Side-chain edits in a nanobody against ribosomal protein uS15

The target is small ribosomal subunit protein uS15 from Mycoplasmoides gallisepticum: MALSKDKKTEIIKKFQKNDADVGSVFVQVAVLTEEIKLLTEHLLKNKKDFISKRGLYTKVSKRKNLLNYLKQNDLNAYRNLISELELRHS

The starting nanobody, numbered sequentially along its chain, is: QVQLQESGGGLVQAGGSLRLSCAASGSVSEFFFMGWYRQAPGKQRELVAVIVYLLHLAADSVKGRFTISRDNAKNTVYLQMDSLRPEDTAVYYCNAQKFPDGADDYWGQGTQVTVSS

Computed backbone of the complex, before any changes:
Amino acid sequence: MALSKDKKTEIIKKFQKNDADVGSVFVQVAVLTEEIKLLTEHLLKNKKDFISKRGLYTKVSKRKNLLNYLKQNDLNAYRNLISELELRHS
Amino acid sequence: QVQLQESGGGLVQAGGSLRLSCAASGSVSEFFFMGWYRQAPGKQRELVAVIVYLLHLAADSVKGRFTISRDNAKNTVYLQMDSLRPEDTAVYYCNAQKFPDGADDYWGQGTQVTVSS
Repeated sequence: MALSKDKKTEIIKKFQKNDADVGSVFVQVAVLTEEIKLLTEHLLKNKKDFISKRGLYTKVSKRKNLLNYLKQNDLNAYRNLISELELRHS
Repeated sequence: QVQLQESGGGLVQAGGSLRLSCAASGSVSEFFFMGWYRQAPGKQRELVAVIVYLLHLAADSVKGRFTISRDNAKNTVYLQMDSLRPEDTAVYYCNAQKFPDGADDYWGQGTQVTVSS
């Protein structure tokens, strides 16, 4: 399930570090997190949608890779992003 | 290959609390999706709460009352159930998924939760 243009723009503005930074790891993780939330909320209502599960898996894998990259390369940024998005390590 | 074992179910008065546990034989951090489903008599199985790689969500019907959590050191996923209602009566199942095609889609045998009025 794709984000609306307005919602995506809102997330980009919230997490970008400057106007040209729309493709940054921060923005990508923030956009993916909202997309994962929307797809997961869909699954909470529609238990038999295997196609949505494939889309969910792809987004989760991409976000996982980006977060691992950030954790290895900028631990403080990783921790700030985790806190901002209300994600949990364990 | 991964086995899931639920525990913690039982009979409880309305307004009470229970904590369900799902012990896994393998590392729970390897799964993209860890969740709790429930099935009441005569009803379809429904997803109640889920962890999707660091993101924790619950269905609207239990939001604010049920909390899903994970302890990687114990390879265990929990469902903390507060303010229980008779309509929460169901068999609760733990589910874990590694791949979207369902090749490694694992289920426990279920644990009965009964909430009396």

All structures and changes in binding described here are computational predictions, not experimental observations.

The first mutant combines Tyr53Trp and Ala59Tyr in CDR2, and its predicted binding is much weaker than that of the starting design, which serves as the template. In the template, Tyr53 rests against target Val60 and Lys64 and makes a backbone hydrogen bond to target Arg63, while Ala59 grazes target Leu44. Both edits add bulk, but the mutant has no reliable pose to show which is at fault.

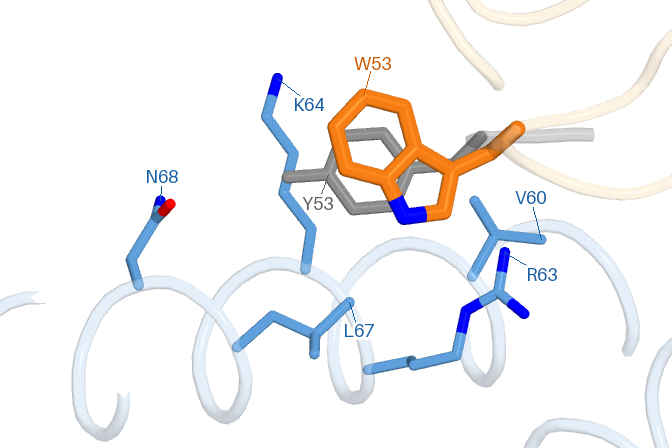
Tyr53Trp near target Val60, Arg63 and Lys64, with the old side chain gray, the new one orange and target residues blue. Each close-up shows one of several predicted models, with close polar atoms joined by dashes; the text follows the consensus of the predictions, so the two can differ.

With Phe33Tyr in CDR1 joined to Tyr53Trp and Leu55Tyr, predicted affinity is far lower. The template's Leu55 lies against target Ile36, Lys37 and Leu87, and its Phe33 brushes target Leu43 and Leu56. Larger or more polar aromatics may fit these mostly hydrophobic surfaces poorly, although no dependable complex emerges to confirm it.

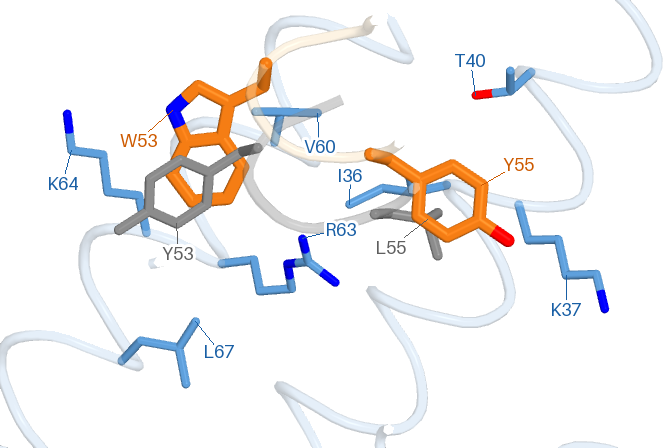
Tyr53Trp and Leu55Tyr with target Ile36, Lys37, Val60 and Arg63.

Ala59Tyr alone greatly reduces predicted binding. Replacing the methyl group beside target Leu44 with a phenol ring leaves no credible pose, so this edit could account for the first mutant's result. A position that scarcely touches the target may still have little room to spare.

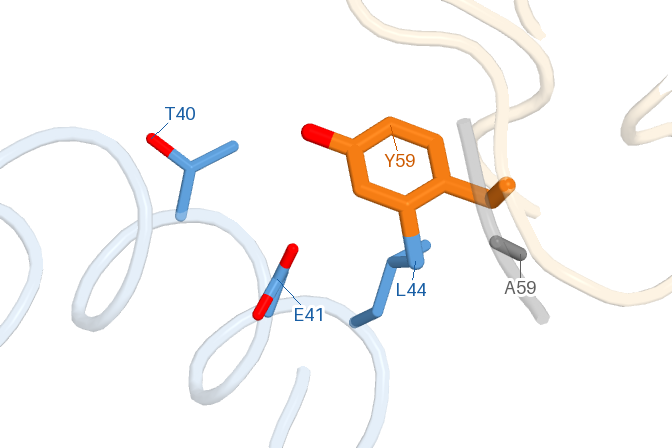
Ala59Tyr beside target Thr40, Glu41 and Leu44.

The mutant carrying Tyr53Val, His56Tyr and Leu57Thr also has much weaker predicted binding. In the template, His56 leans on target Arg88, and Leu57 on target Lys37 and Thr40. The edits introduce two β-branched residues, which could constrain the CDR2 backbone, but without a trustworthy pose the cause is unresolved.

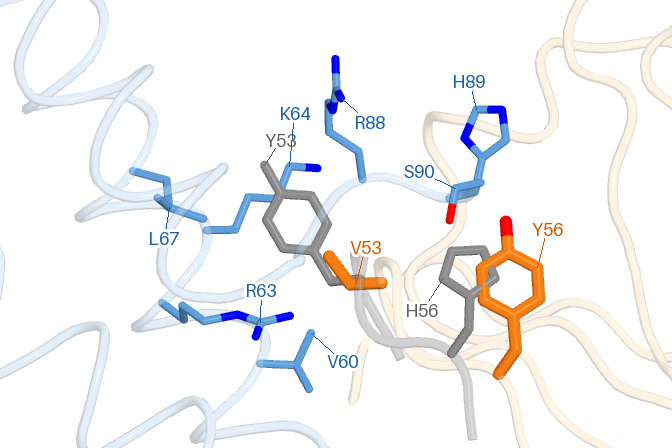
Tyr53Val and His56Tyr near target Val60, Arg63, Arg88 and His89.

Tyr53Asp, Leu55Asn and Ala59Thr together lower predicted affinity. Asp53 keeps the contact with target Val60 and forms a salt bridge with target Arg63. However, the polar Asn55 retains only target Lys37, giving up Ile36 and Leu87, and Thr59 still just skims target Leu44. The binder's Val52 also loses its contacts with target Ile36, Val60 and Arg63. Lost packing may outweigh the new charge pair.

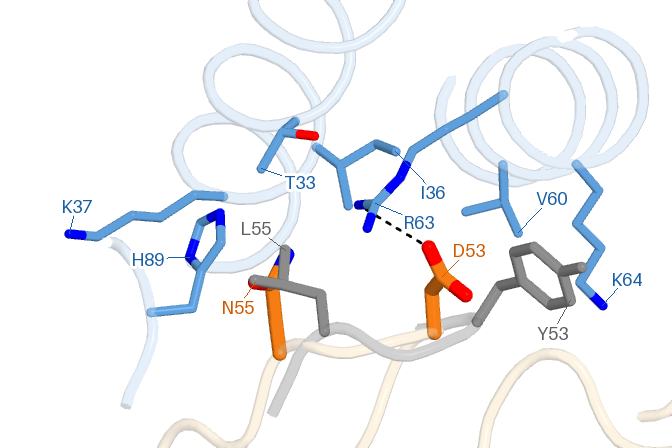
Leu55Asn and Tyr53Asp with target Ile36, Lys37, Val60 and Arg63.

After Leu57Ser, predicted binding is essentially unchanged, and the template is kept. Serine gives up leucine's packing against target Lys37 and Thr40, and backbone hydrogen bonds from binder residues 52 and 53 to target Arg63 disappear. In apparent compensation, the binder's Val50 and Ala59 settle onto target Leu44, and its Phe32 onto target Lys53. Position 57 seems not to need a large side chain.

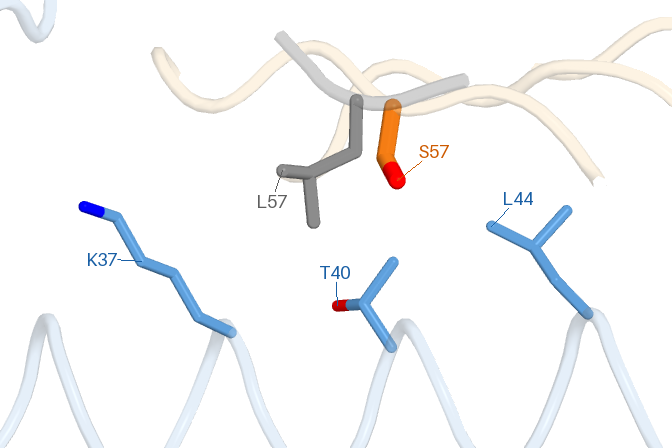
Leu57Ser beside target Lys37, Thr40 and Leu44.

Pairing Leu54Asp in CDR2 with Asp105Glu in CDR3 gives stronger predicted binding. Leu54 lies along the target loop of Leu87, Arg88 and His89, sharing a backbone hydrogen bond with Arg88. Asp54 instead forms a salt bridge with target Arg63, which loses its backbone hydrogen bonds to the binder. Glu105, one methylene longer than an aspartate that made no steady contact, reaches target Lys53. Either charge pair, or both, could explain the gain. This mutant becomes the template.

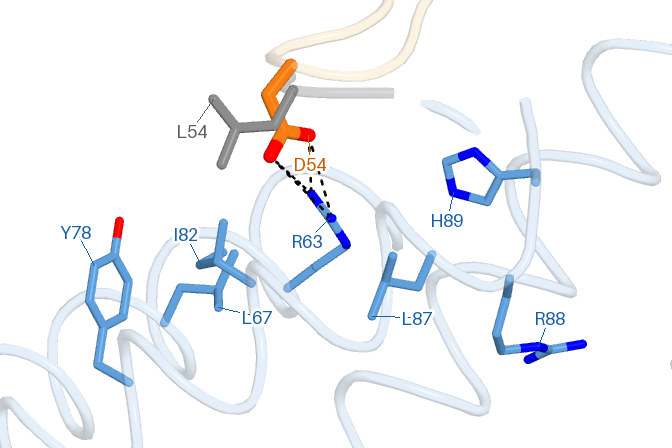
Leu54Asp among target Arg63, Leu87, Arg88 and His89.

On the new template, Ala59Val makes predicted affinity much lower. Ala59 now sits against target Leu44, and with valine there no reliable pose is found. Even a small branched side chain appears hard to accommodate.

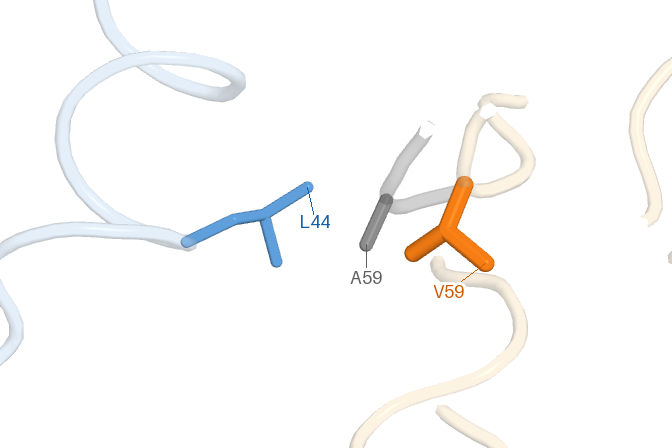
Ala59Val next to target Leu44.

Predicted binding is sharply reduced by Ala58Phe. Alanine lightly touches target Leu44, whereas the ring finds no lasting partner and the nanobody shifts. Its Phe32 gains target Val60, but Phe33, Val52 and Ala59 lose their packing on target Lys53, Leu56 and Leu44, respectively. The added bulk seems to disturb the fit without contributing a contact.

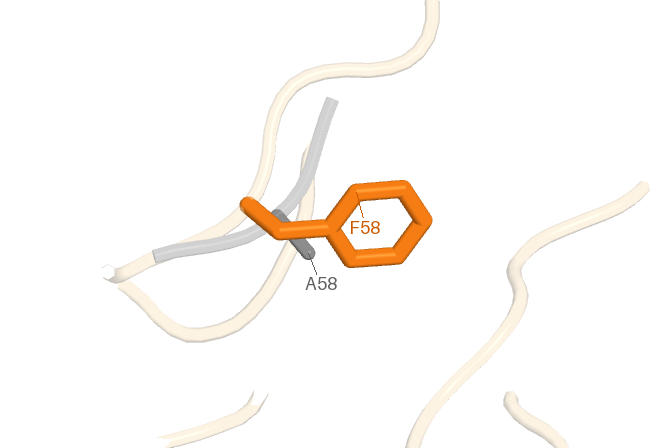
Ala58Phe, with the old binder laid onto the new pose and no target residue close enough to be drawn.

Asp54Leu, Leu57Phe and Pro100Trp give a mutant with far weaker predicted binding. The edits remove the carboxylate paired with target Arg63, put a ring beside target Lys37 and Thr40, and replace a rigid CDR3 proline nestled against target Lys53, Arg54 and Tyr57. Any of these could matter, and no dependable structure distinguishes them.

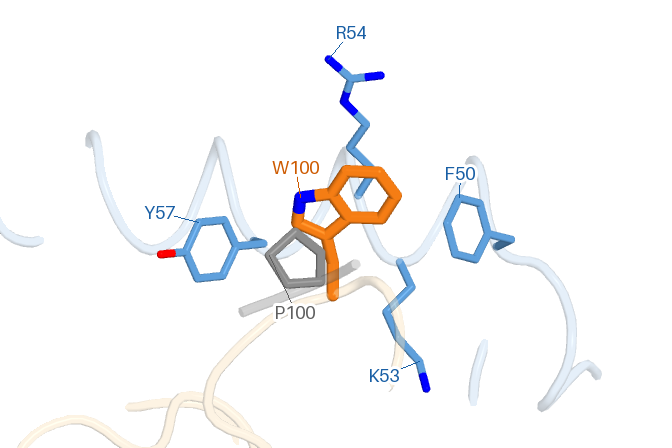
Pro100Trp with target Phe50, Lys53, Arg54 and Tyr57.

With Leu55Ala, Leu57Ala and Gln97Glu, predicted affinity is higher. The pose shifts: position 55 moves from target Thr33, Ile36 and Arg63 to Ile36 and Thr40, and position 57 from target Lys37 and Thr40 to Glu41 and Leu44. In CDR3, glutamine's hydrogen bond to target Lys53 gives way to glutamate's salt bridges with both Lys47 and Lys53. The binder's framework Tyr37 gains a hydrogen bond to target Lys47, and its Phe33 and Val50 meet target Leu43 and Leu44. Smaller side chains plausibly let CDR2 settle against the helix while the new charge engages the lysines, though their shares cannot be separated. All three edits pass into the template.

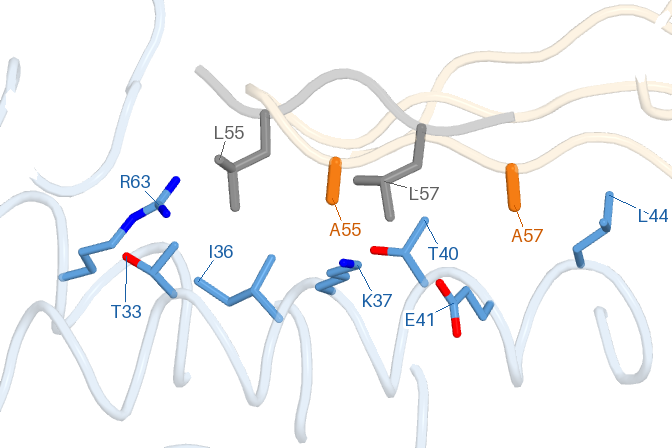
Leu55Ala and Leu57Ala along target Ile36, Thr40, Glu41 and Leu44.

Ala58Gly leaves predicted binding about the same and is not adopted. Glycine, like alanine, only grazes target Leu44, so the methyl group appears to contribute little.

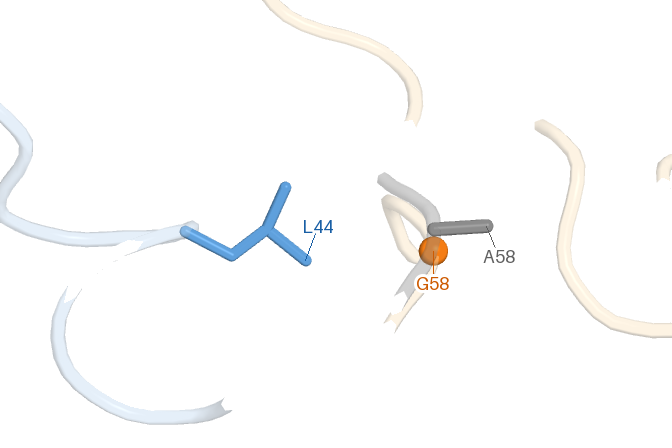
Ala58Gly near target Leu44.

Predicted binding is weaker with Val52Leu. Leucine keeps valine's contact with target Leu56 and adds target Thr40, but the binder's Phe33 loses target Leu43 and Lys53, and its Phe99 loses target Tyr57. The longer side chain may prop the surfaces apart at the expense of these aromatic contacts.

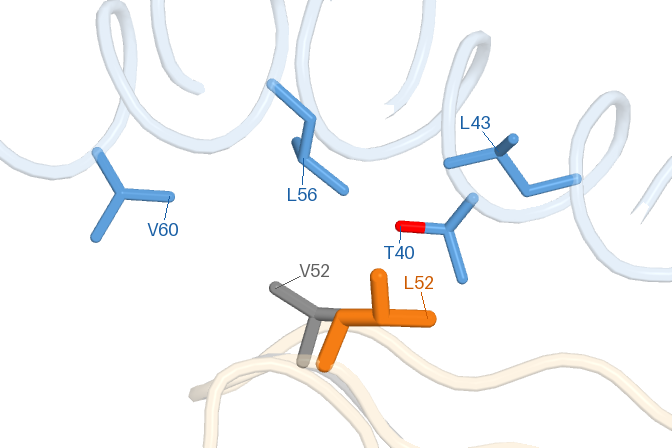
Val52Leu among target Thr40, Leu43, Leu56 and Val60.

Combining Glu30Ile, Val50Tyr and Asp54Glu lowers predicted affinity greatly. In the template, Glu30 has no steady contact, Val50 packs against target Leu44, and Asp54 pairs with target Arg63 while touching Leu87. Crowding by tyrosine is a reasonable suspicion, but the mutant yields no credible pose and none of its edits is tested alone.

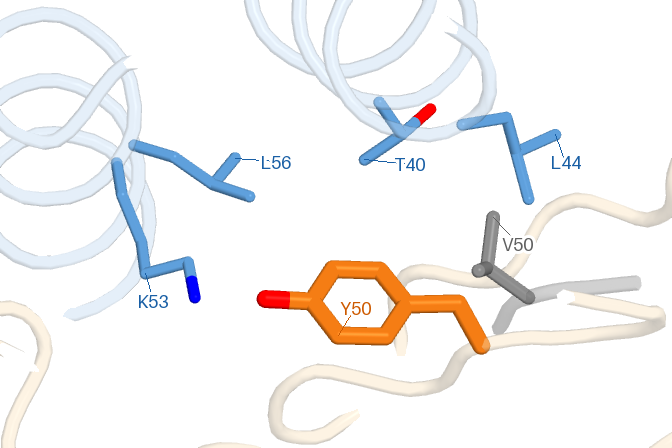
Val50Tyr with target Thr40, Leu44, Lys53 and Leu56.

Tyr53Asp on its own improves predicted binding. Where tyrosine merely rests against target Arg63, aspartate forms a salt bridge with it and also touches target Val60. A second carboxylate, next to the binder's Asp54, appears to suit this basic patch. The earlier loss with Asp53 may therefore reflect its companion edits or the different template. This mutant is now the template.

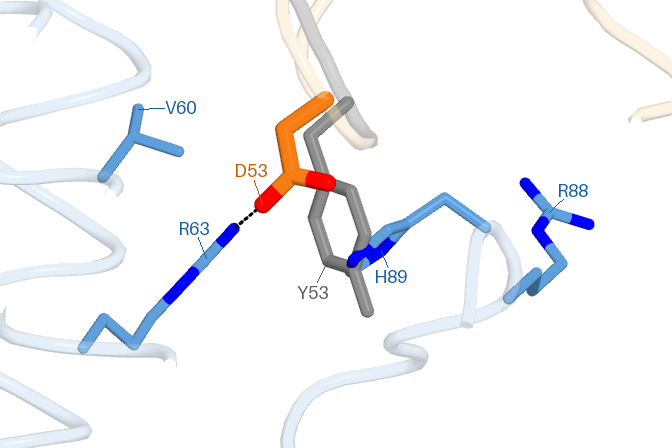
Tyr53Asp with target Val60, Arg63, Arg88 and His89.

The mutant with Ala55Tyr and Asp101Glu has lower predicted affinity. Tyr55 keeps target Lys37 and Thr40 and hydrogen bonds to Glu41, but gives up Ile36. Glu101 forms a salt bridge with target Arg54, where aspartate only brushed Phe50, and the binder's Asp53 gains one with target Lys64. Meanwhile, its Phe32 comes away from target Lys53 and Leu56, and its Ala57 from target Glu41. The added polar contacts apparently fail to repay the lost packing.

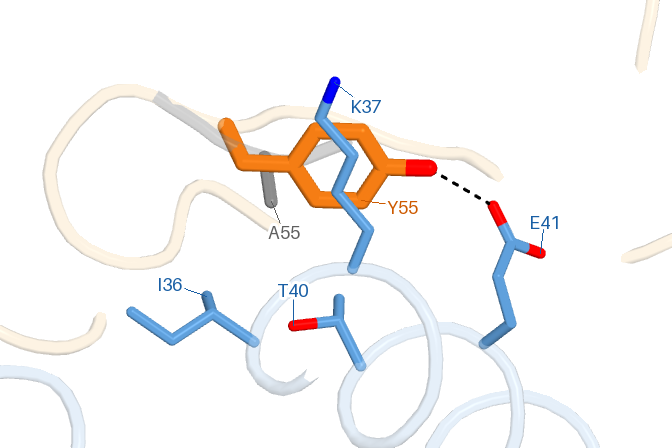
Ala55Tyr against target Ile36, Lys37, Thr40 and Glu41.

When Ala59Tyr is made on this template, predicted binding is reduced. A pose survives this time, but the ring only skims target Leu44 and Lys45, adding little to alanine's light touch on Leu44. These contacts do not explain the loss.

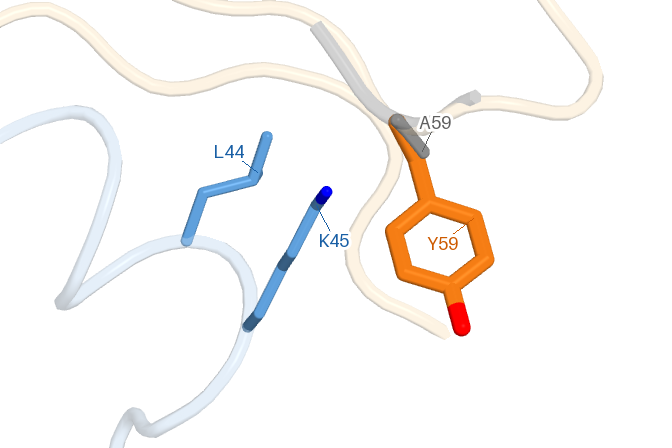
Ala59Tyr beside target Leu44 and Lys45.

The best design overall carries Tyr53Asp, Leu54Asp, Leu55Ala, Leu57Ala, Gln97Glu and Asp105Glu. Its predicted binding is much stronger than that of the starting nanobody, and its interface is modelled with moderate confidence.

Its sequence is: QVQLQESGGGLVQAGGSLRLSCAASGSVSEFFFMGWYRQAPGKQRELVAVIVDDAHAAADSVKGRFTISRDNAKNTVYLQMDSLRPEDTAVYYCNAEKFPDGADEYWGQGTQVTVSS

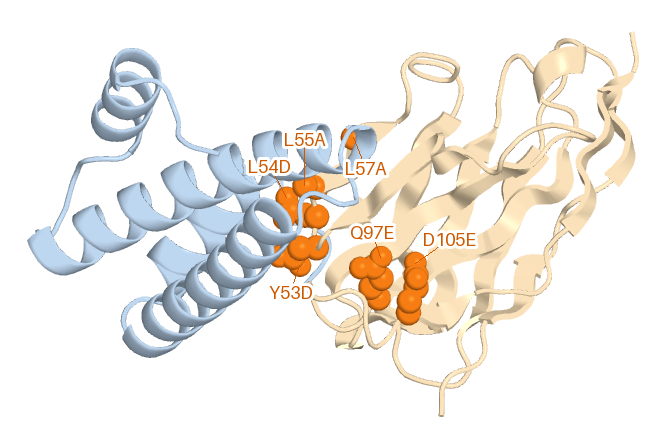
The final complex, with the target pale blue, the binder pale orange and side chains that differ from the start as orange spheres.

Against this target, the predictions favor carboxylates at two basic sites. Binder Asp53 and Asp54 pair with target Arg63. Binder Glu97 bridges target Lys47 and Lys53, and in the final pose Glu105, Tyr37 and Asn95 also converge on Lys47. Of the acidic edits, only Tyr53Asp is shown to help by itself.

Around these charges, the predictions favor close hydrophobic packing. Binder Phe32, Phe33, Phe99 and Pro100 together cover target Leu43, Lys53, Arg54, Leu56 and Tyr57. Binder Leu47 and Val50 meet target Leu44, and Val52 meets target Thr40 and Leu56. Alanines at binder positions 55 and 57 suit the helix running from target Ile36 to Leu44, and positions 58 and 59 are best kept small. The changes to avoid are extra bulk in CDR2, particularly at 52, 58 and 59, and new polar contacts that come at the cost of the binder's aromatic packing.